Nanobody mutants against a Methanomicrobiales plasmid stabilisation system protein

The starting design is a 119-residue nanobody (VHH) with no reliably predicted way of sitting on its target, a plasmid stabilisation system protein from Methanomicrobiales. All structures and mutation effects described here are inferred from computation, not measured.

Target sequence: MRYTLIYSKRAQRKLKRLPEEAAARIVRALELLAEEEYPHLQVKRLTNLPLFSLRVGTHRVILAFEHRQLVIMAVALDHRKNAYDNL

Starting nanobody: DVQLVESGGGLVQAGGSLRLSCAASGFTIGENYMYWGRQAPGKGREWVSGISEDDGFTAYAKSVKGRFTISRDNAKNTLYLQMNNLKPEDTALYYCARLNLYDDLKYYWGQGTQVTVSS

Modelled complex:
């Protein structure tokens, strides 16, 4: 079953300010996610919140599931660095 | 620096209504994802409702959808939760929280306001 993508106004503004290539990668990743049968298995849940994170290149997308909608809440630069991931 | 102060809790009969307020200082609530959470005695924290930055896209936990309404007044820098048709299972310490979605995903919480719903 397919999900409908809904972009918040803030997320839309952020995407318009990104380089075209980065924005295109993010939009494509979200379109693929919305076509998954079990999209919640492809994202990381934020602790104690009904919000999820999808990493796309150097950015992360914060999203929510609302009935049959994927609501894109935010698009932000991913601040975590790989050096700390090896600790 | 950053402070969140909840108010408006109290004792109410089942079916009744309450309006919670969360006064914020040290930041602008309209530029942040804001949410209400609650914690019942002996239970973990539960997200109740959130409101996005700017135009205020809202979301609700299934257990409160249709009964609770989140809102904010940017001029007063205050977040609200209108709670209608209250049930005993809504009894909890209610707190507002700030989550910055665009930086380190840092969390800030208030001390909370107690809501007790009698049957």
């Amino acid at each position: 079953m397919r999900y409908t993508l809904i972009y918040s106004k803030r997320a839309q503004r952020k995407l318009k300010r990104l380089p075209e290539e980065a924005a295109a990668r993010i939009v494509r990743a979200l379109e693929l996610l919305a076509e998954e049968e079990y999209p919640h298995l492809q994202v990381k849940r934020l602790t104690n919140l009904p919000l999820f994170s999808l990493r796309v290149g150097t950015h992360r997308v914060i999203l929510a599931f609302e009935h049959r909608q994927l609501v894109i809440m935010a698009v932000a630069l991913d601040h975590r660095k790989n050096a700390y991931d090896n600790l | 620096d950053v402070q969140l102060v909840e108010s408006g809790g109290g004792l109410v009969q089942a079916g009744g209504s309450l309006r919670l307020s969360c006064a914020a200082s040290g930041f602008t609530i309209g530029e942040n994802y804001m949410y209400w959470g609650r914690q019942a005695p002996g239970k973990g924290r539960e997200w109740v409702s959130g409101i996005s930055e700017d135009d205020g896209f809202t979301a609700y936990a299934k257990s409160v959808k249709g009964r609770f309404t989140i809102s904010r007044d940017n001029a007063k820098n205050t977040l609200y939760l209108q709670m209608n048709n209250l049930k005993p299972e809504d009894t909890a310490l209610y707190y507002c929280a700030r989550l910055n979605l665009y930086d380190d995903l840092k969390y800030y919480w208030g001390q909370g306001t107690q809501v007790t719903v009698s049957s």

Numbering runs sequentially along each chain, without an antibody scheme. Mutations are always in the binder, whose three binding loops are CDR1, CDR2 and CDR3. Each mutant is made from, and compared with, the best design so far, called the incumbent.

1. Tyr33Ile trades a CDR1 ring for a branched side chain, and Glu53Trp replaces a CDR2 acid with a large aromatic. Does the binder attach better than before? Prediction: No, it attaches less well. Neither design has a dependable placement, so contacts cannot explain the loss or assign it to one mutation.

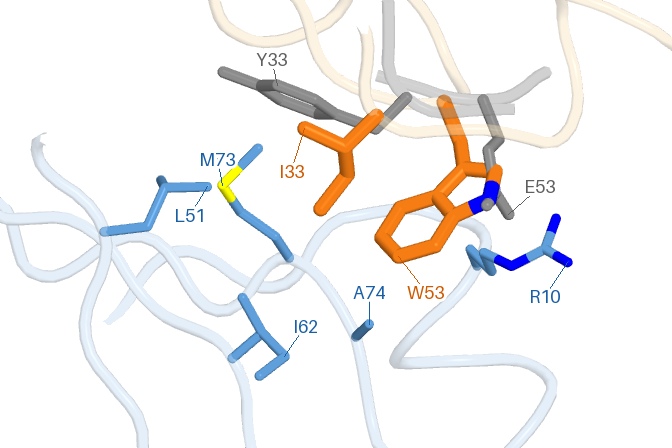
Tyr33Ile and Glu53Trp with target Arg10, Leu51, Ile62, Met73 and Ala74; close-ups show old side chains gray, new ones orange and target residues blue. Dashes in these pictures mark polar contacts in a single prediction; the description keeps to bonds found in a majority of the models.

2. Tyr35His puts a smaller, more polar ring in CDR1, and Leu101Val shortens a hydrophobic side chain in CDR3. Would you regret ordering this mutant? Prediction: Probably; binding gets worse. Both mutations remove nonpolar surface, but with the placement still uncertain, there is no telling whether that is the cause.

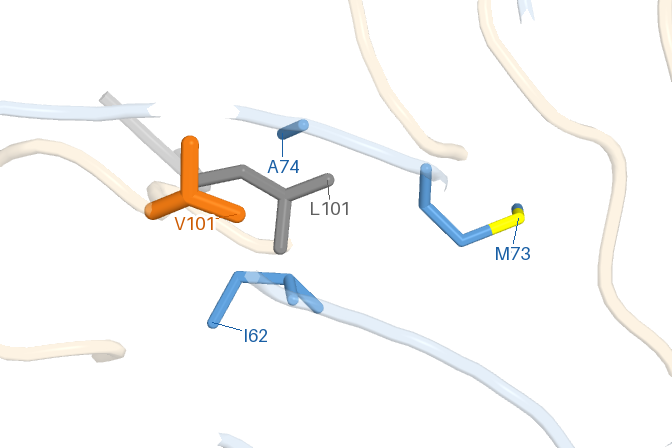
Leu101Val beside target Ile62, Met73 and Ala74.

3. Glu53Gly removes a charged side chain from CDR2 and frees the backbone. Does it reduce binding? Prediction: Yes, it reduces it. Glycine can make a loop more costly to order on binding, though there is no trustworthy complex against which to check that idea.

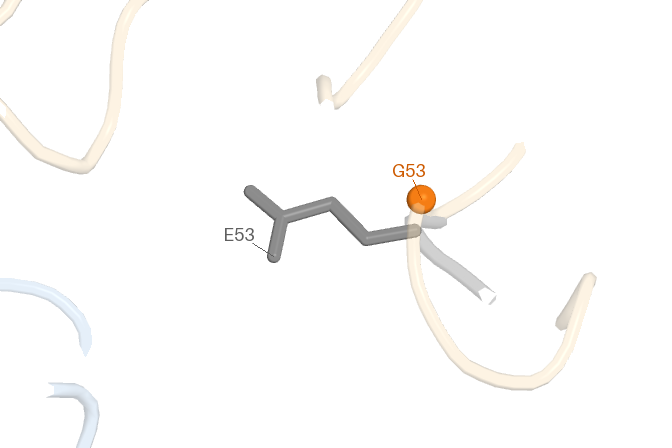
Glu53Gly, with the old binder laid onto the new pose and no target residue near enough to draw.

4. Leu105Pro puts a backbone-constraining ring into CDR3. Does the nanobody hold the target better? Prediction: No, it holds less well. Proline removes both the leucine side chain and a backbone hydrogen bond donor. Either could matter, but the contacts remain unresolved.

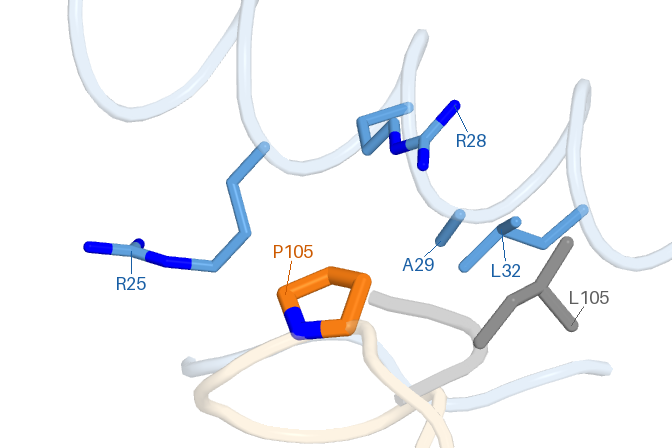
Leu105Pro with target Arg25, Arg28, Ala29 and Leu32, the old binder laid onto the new pose.

5. Tyr33Val exchanges the CDR1 tyrosine for a small branched residue. Is this an order you would regret? Prediction: Probably; binding weakens. Because this mutation comes alone, it suggests that the tyrosine offers something valine lacks, although no reliable structure shows what.

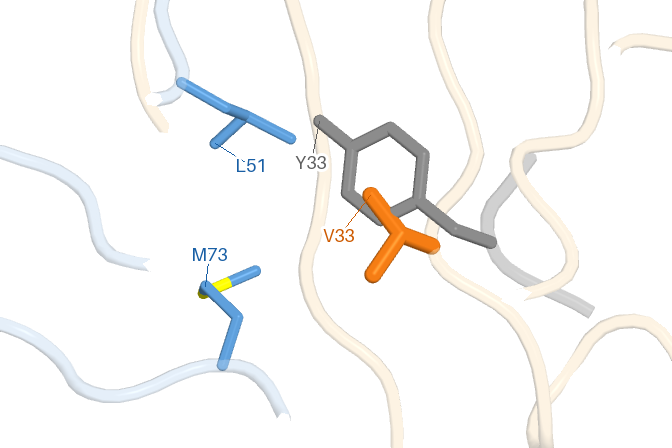
Tyr33Val beside target Leu51 and Met73.

6. Tyr33Ile returns, now with Leu101Glu, which puts a negative charge in place of a CDR3 hydrophobe. Does the pair reduce binding? Prediction: Yes, binding falls. The placement is again uncertain. The result fits a preference for tyrosine at position 33, but the glutamate could also be responsible.

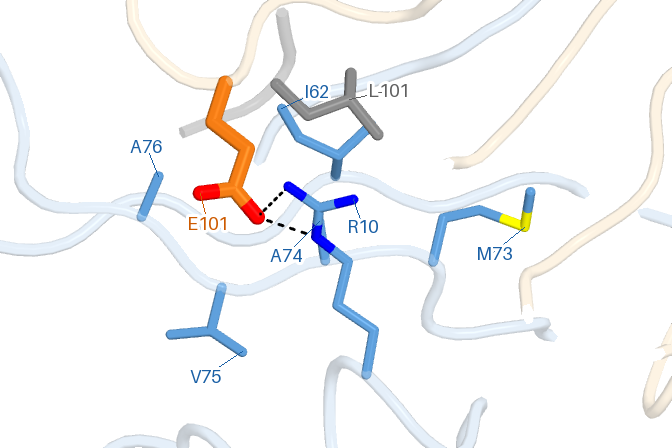
Leu101Glu among target Arg10, Ile62, Met73, Ala74, Val75 and Ala76.

7. Tyr35Thr in CDR1 and Asp104Ser in CDR3 replace a ring and an acid with small hydroxyl-bearing residues. Does attachment improve? Prediction: No, it worsens. Without a settled complex the cause stays open, and the starting design remains the incumbent.

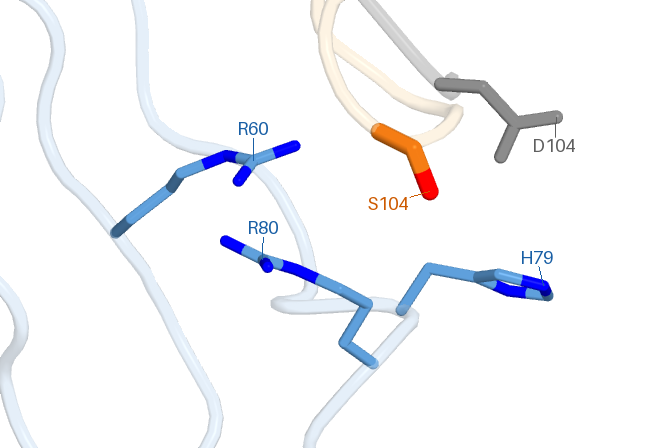
Asp104Ser near target Arg60, His79 and Arg80.

8. Tyr107Glu replaces a CDR3 aromatic with a flexible acid. Would ordering it be a cause for regret? Prediction: No, it greatly improves binding. The nanobody now takes a well-defined position, yet Glu107 only grazes target Leu49, too little to explain the gain. Perhaps the tyrosine hinders the loop from settling against the target. This mutant becomes the incumbent, carrying Glu107 forward.

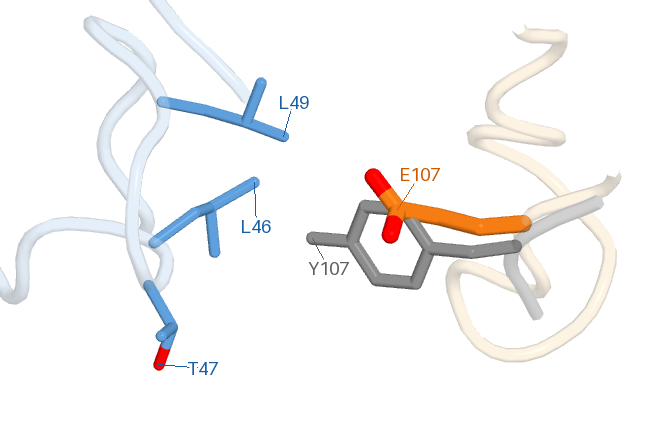
Tyr107Glu beside target Leu46, Thr47 and Leu49.

9. Leu105Pro and Glu107Pro put two prolines into CDR3. In the incumbent, Leu105 rests against target Leu46 and Ile62, while Glu107 brushes target Leu49. Do the mutations reduce binding? Prediction: Yes, severely. Neither proline keeps a stable contact. In CDR2, Ser52 also leaves target Met73, and Asp55 leaves target Ser8 and Lys9. Lost hydrophobic packing and a distorted loop are both plausible causes.

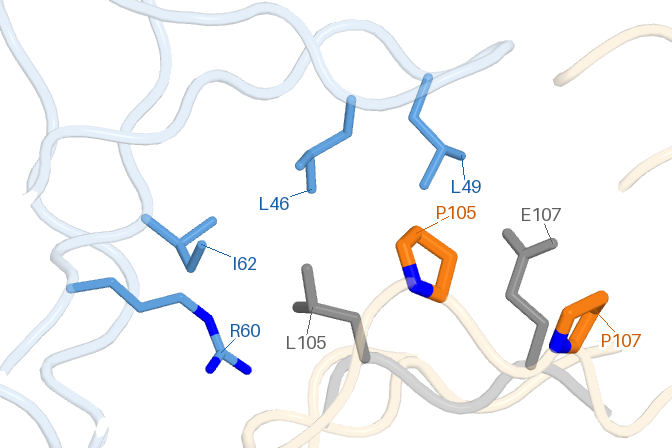
Leu105Pro and Glu107Pro with target Leu46, Leu49, Arg60 and Ile62.

10. Asn32Tyr enlarges a CDR1 residue with no lasting target contact, and Ala59His enlarges a CDR2 residue that just reaches target Glu66. Does the binder attach better? Prediction: Yes, it does. Tyr32 still has no regular partner, while His59 lightly meets target Pro50, Leu51, Ala64 and Glu66. Backbone hydrogen bonds appear from binder Glu31 to target Arg10 and from binder Asp103 to target Arg60, and binder Tyr102 bonds to the backbone of target Met73. Some packing on target Ile6, Lys14 and Met73 is lost. The gain may come from a subtly different seating, and both mutations pass into the new incumbent.

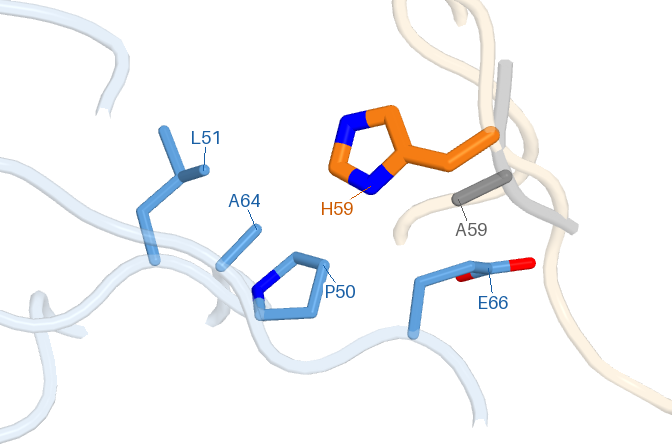
Ala59His among target Pro50, Leu51, Ala64 and Glu66.

11. Leu101Ala trims a residue that lies against target Ile62, Met73 and Ala74 and makes a backbone hydrogen bond to target Arg60. Would you regret this one? Prediction: Probably; binding gets worse. Alanine keeps the bond and the Ile62 contact but loses the other two. The binder shifts, gaining a salt bridge from its Glu53 to target Lys14 and losing one from its Lys65 to target Glu66. Alanine seems too short to cover this hydrophobic strand surface.

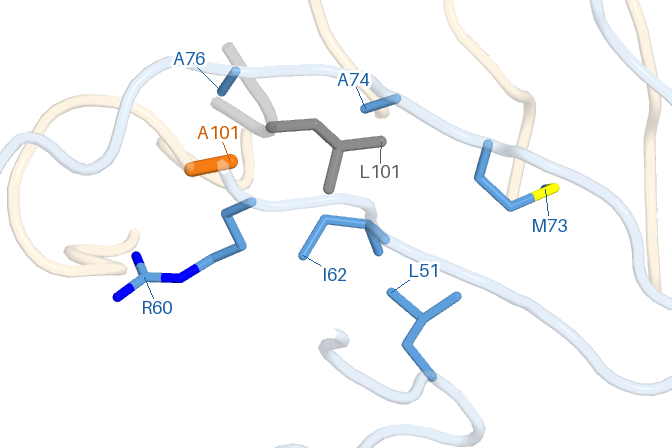
Leu101Ala with target Leu51, Arg60, Ile62, Met73, Ala74 and Ala76.

12. Tyr33Asn replaces a ring resting on target Leu51 and Met73, and Leu105Tyr puts a ring where leucine meets target Leu46, Arg60 and Ile62. Is binding reduced? Prediction: Yes, sharply. The binder can no longer be placed with confidence. Asparagine may leave nonpolar surface uncovered and tyrosine may crowd the leucine's site, but their effects cannot be separated.

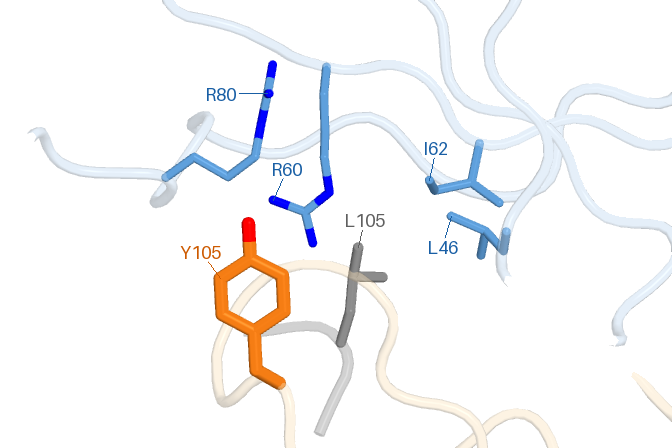
Leu105Tyr with target Leu46, Arg60, Ile62 and Arg80, the mutant laid onto the earlier design's pose.

13. Leu105Gly deletes that same side chain from its place against target Leu46, Arg60 and Ile62. Is attachment any better? Prediction: No, it is weaker. Glycine makes no persistent contact, and binder Leu101 and Asp103 both lose their backbone hydrogen bonds to target Arg60. Leu105 therefore appears to do two jobs, covering hydrophobic surface and holding CDR3 where its backbone can bond.

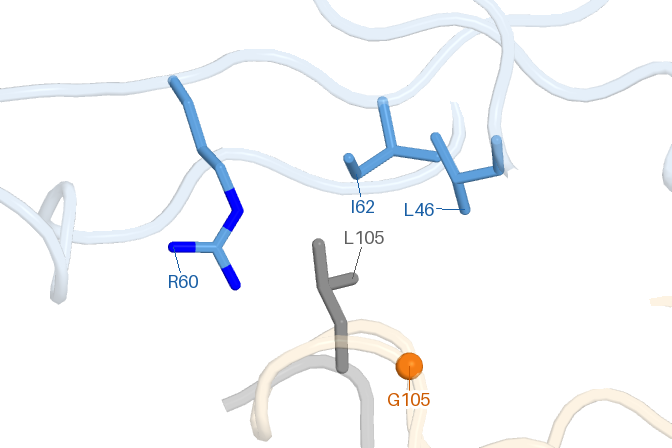
Leu105Gly beside target Leu46, Arg60 and Ile62.

14. His59Ala removes the ring that skims target Pro50, Leu51, Ala64 and Glu66. Leu99Ser replaces a CDR3 leucine in faint contact with target Leu46, Leu49 and Leu51. Would you be sorry to have ordered the pair? Prediction: Probably; binding gets much worse. No dependable complex remains. Such light contacts hardly explain so large a loss, so one or both residues may also support the shape of the binding surface.

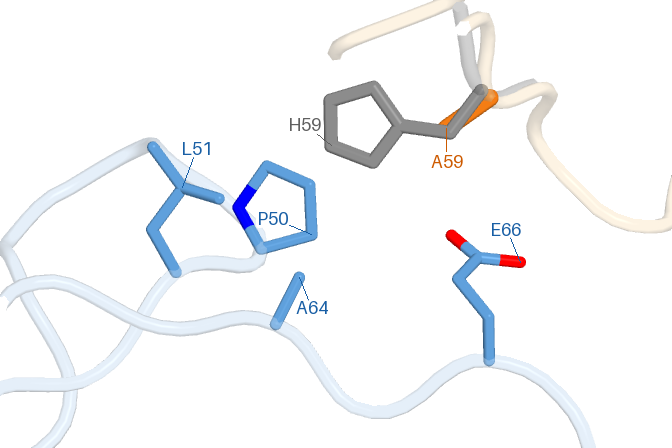
His59Ala among target Pro50, Leu51, Ala64 and Glu66.

15. Phe57Thr replaces a CDR2 ring lying on target Val71 and Met73 with a small polar residue. Does it reduce binding? Prediction: Yes, by a wide margin. Threonine has no lasting hold on the target. Binder Asp54 picks up contacts with target Ser8 and Lys9, but binder Glu53 leaves target Arg10, and the salt bridge from binder Lys65 to target Glu66 breaks. The ring probably anchors CDR2 on a nonpolar patch that threonine cannot cover.

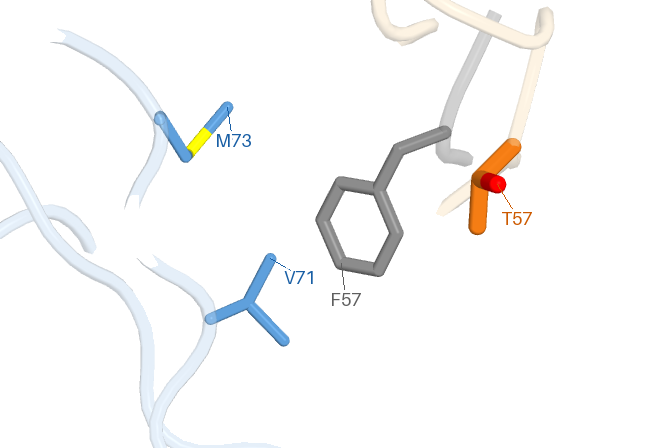
Phe57Thr beside target Val71 and Met73.

16. Gly30Ser adds a side chain at a CDR1 position with no regular contact. Tyr102Gln changes a CDR3 residue that leans on target Arg10 and Ala74 and hydrogen bonds to the backbone of target Met73. Does the binder attach better than before? Prediction: Yes, it attaches better. Gln102 preserves those interactions, and Ser30 grazes target Arg10. Binder Asp54 gains a salt bridge to that arginine as binder Glu31 loses its bond to it, and binder Leu101 leaves target Ala74. The slimmer glutamine may let the arginine pair with an acid, though neither mutation is tested alone. Both join the incumbent.

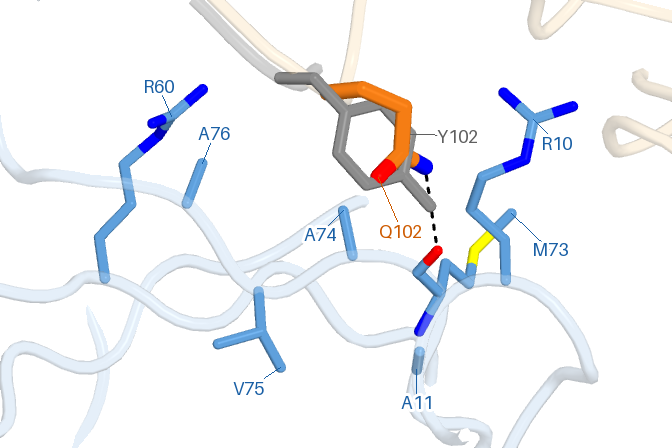
Tyr102Gln with target Arg10, Ala11, Arg60 and Met73 through Ala76.

17. His59Ala again removes the ring lightly touching target Pro50, Leu51, Ala64 and Glu66, while Leu105Ile moves the branch point of the side chain against target Leu46, Arg60 and Ile62. Would you regret the order? Prediction: Probably; binding drops steeply. Ala59 only brushes target Glu66, and Ile105 keeps target Leu46 and Arg60 but misses Ile62. Binder Glu53 gains a salt bridge to target Arg10, but binder Asp54 loses its bridges to target Arg10 and Arg13, and binder Asp55 stops packing against target Lys9. A poorer fit at either mutated site may unsettle these charge pairs.

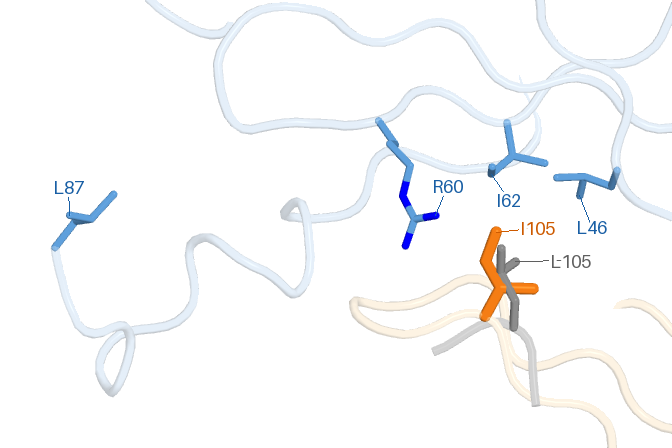
Leu105Ile with target Leu46, Arg60, Ile62 and Leu87.

The best design overall is mutant 16, which carries Gly30Ser, Asn32Tyr, Ala59His, Tyr102Gln and Tyr107Glu. It has a confidently modelled interface and is predicted to bind far better than the start.

Final nanobody: DVQLVESGGGLVQAGGSLRLSCAASGFTISEYYMYWGRQAPGKGREWVSGISEDDGFTHYAKSVKGRFTISRDNAKNTLYLQMNNLKPEDTALYYCARLNLQDDLKEYWGQGTQVTVSS

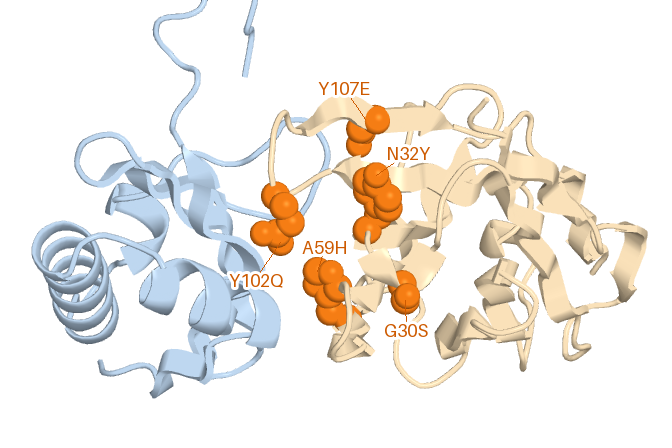
The final complex, with the target pale blue, the binder pale orange and side chains that differ from the start as orange spheres.

Against this target, the predictions favor a binder that covers the hydrophobic strand surface and its neighbouring loop with aromatic rings and leucines. Binder Phe57 lies on target Glu66 and Val71, Tyr33 on target Leu51 and Met73, Leu101 on target Ile62 and Met73, and Leu105 on target Leu46, Arg60 and Ile62. Single mutations support keeping each, most strongly Phe57. Binder Tyr35 and framework Trp47 add cover over target Leu49.

Around that core, the modelled interface uses polar partners. Binder Asp54 pairs with target Arg10 and Arg13, Asp55 bonds to the backbone of target Lys9, and Lys65 pairs with target Glu66. The CDR3 backbone bonds to target Arg60, and glutamine at binder position 102 reaches the backbone of target Met73 without needing a ring. Glutamate is strongly favored over tyrosine at position 107 despite scant contact, while His59 is supported only by paired mutations.

The predictions argue against shrinking binder positions 33, 57 or 101, and against glycine or proline at 105. Tyrosine and even isoleucine there also belong to much poorer mutants, though each shares the blame with a second mutation, so leucine remains the favored choice.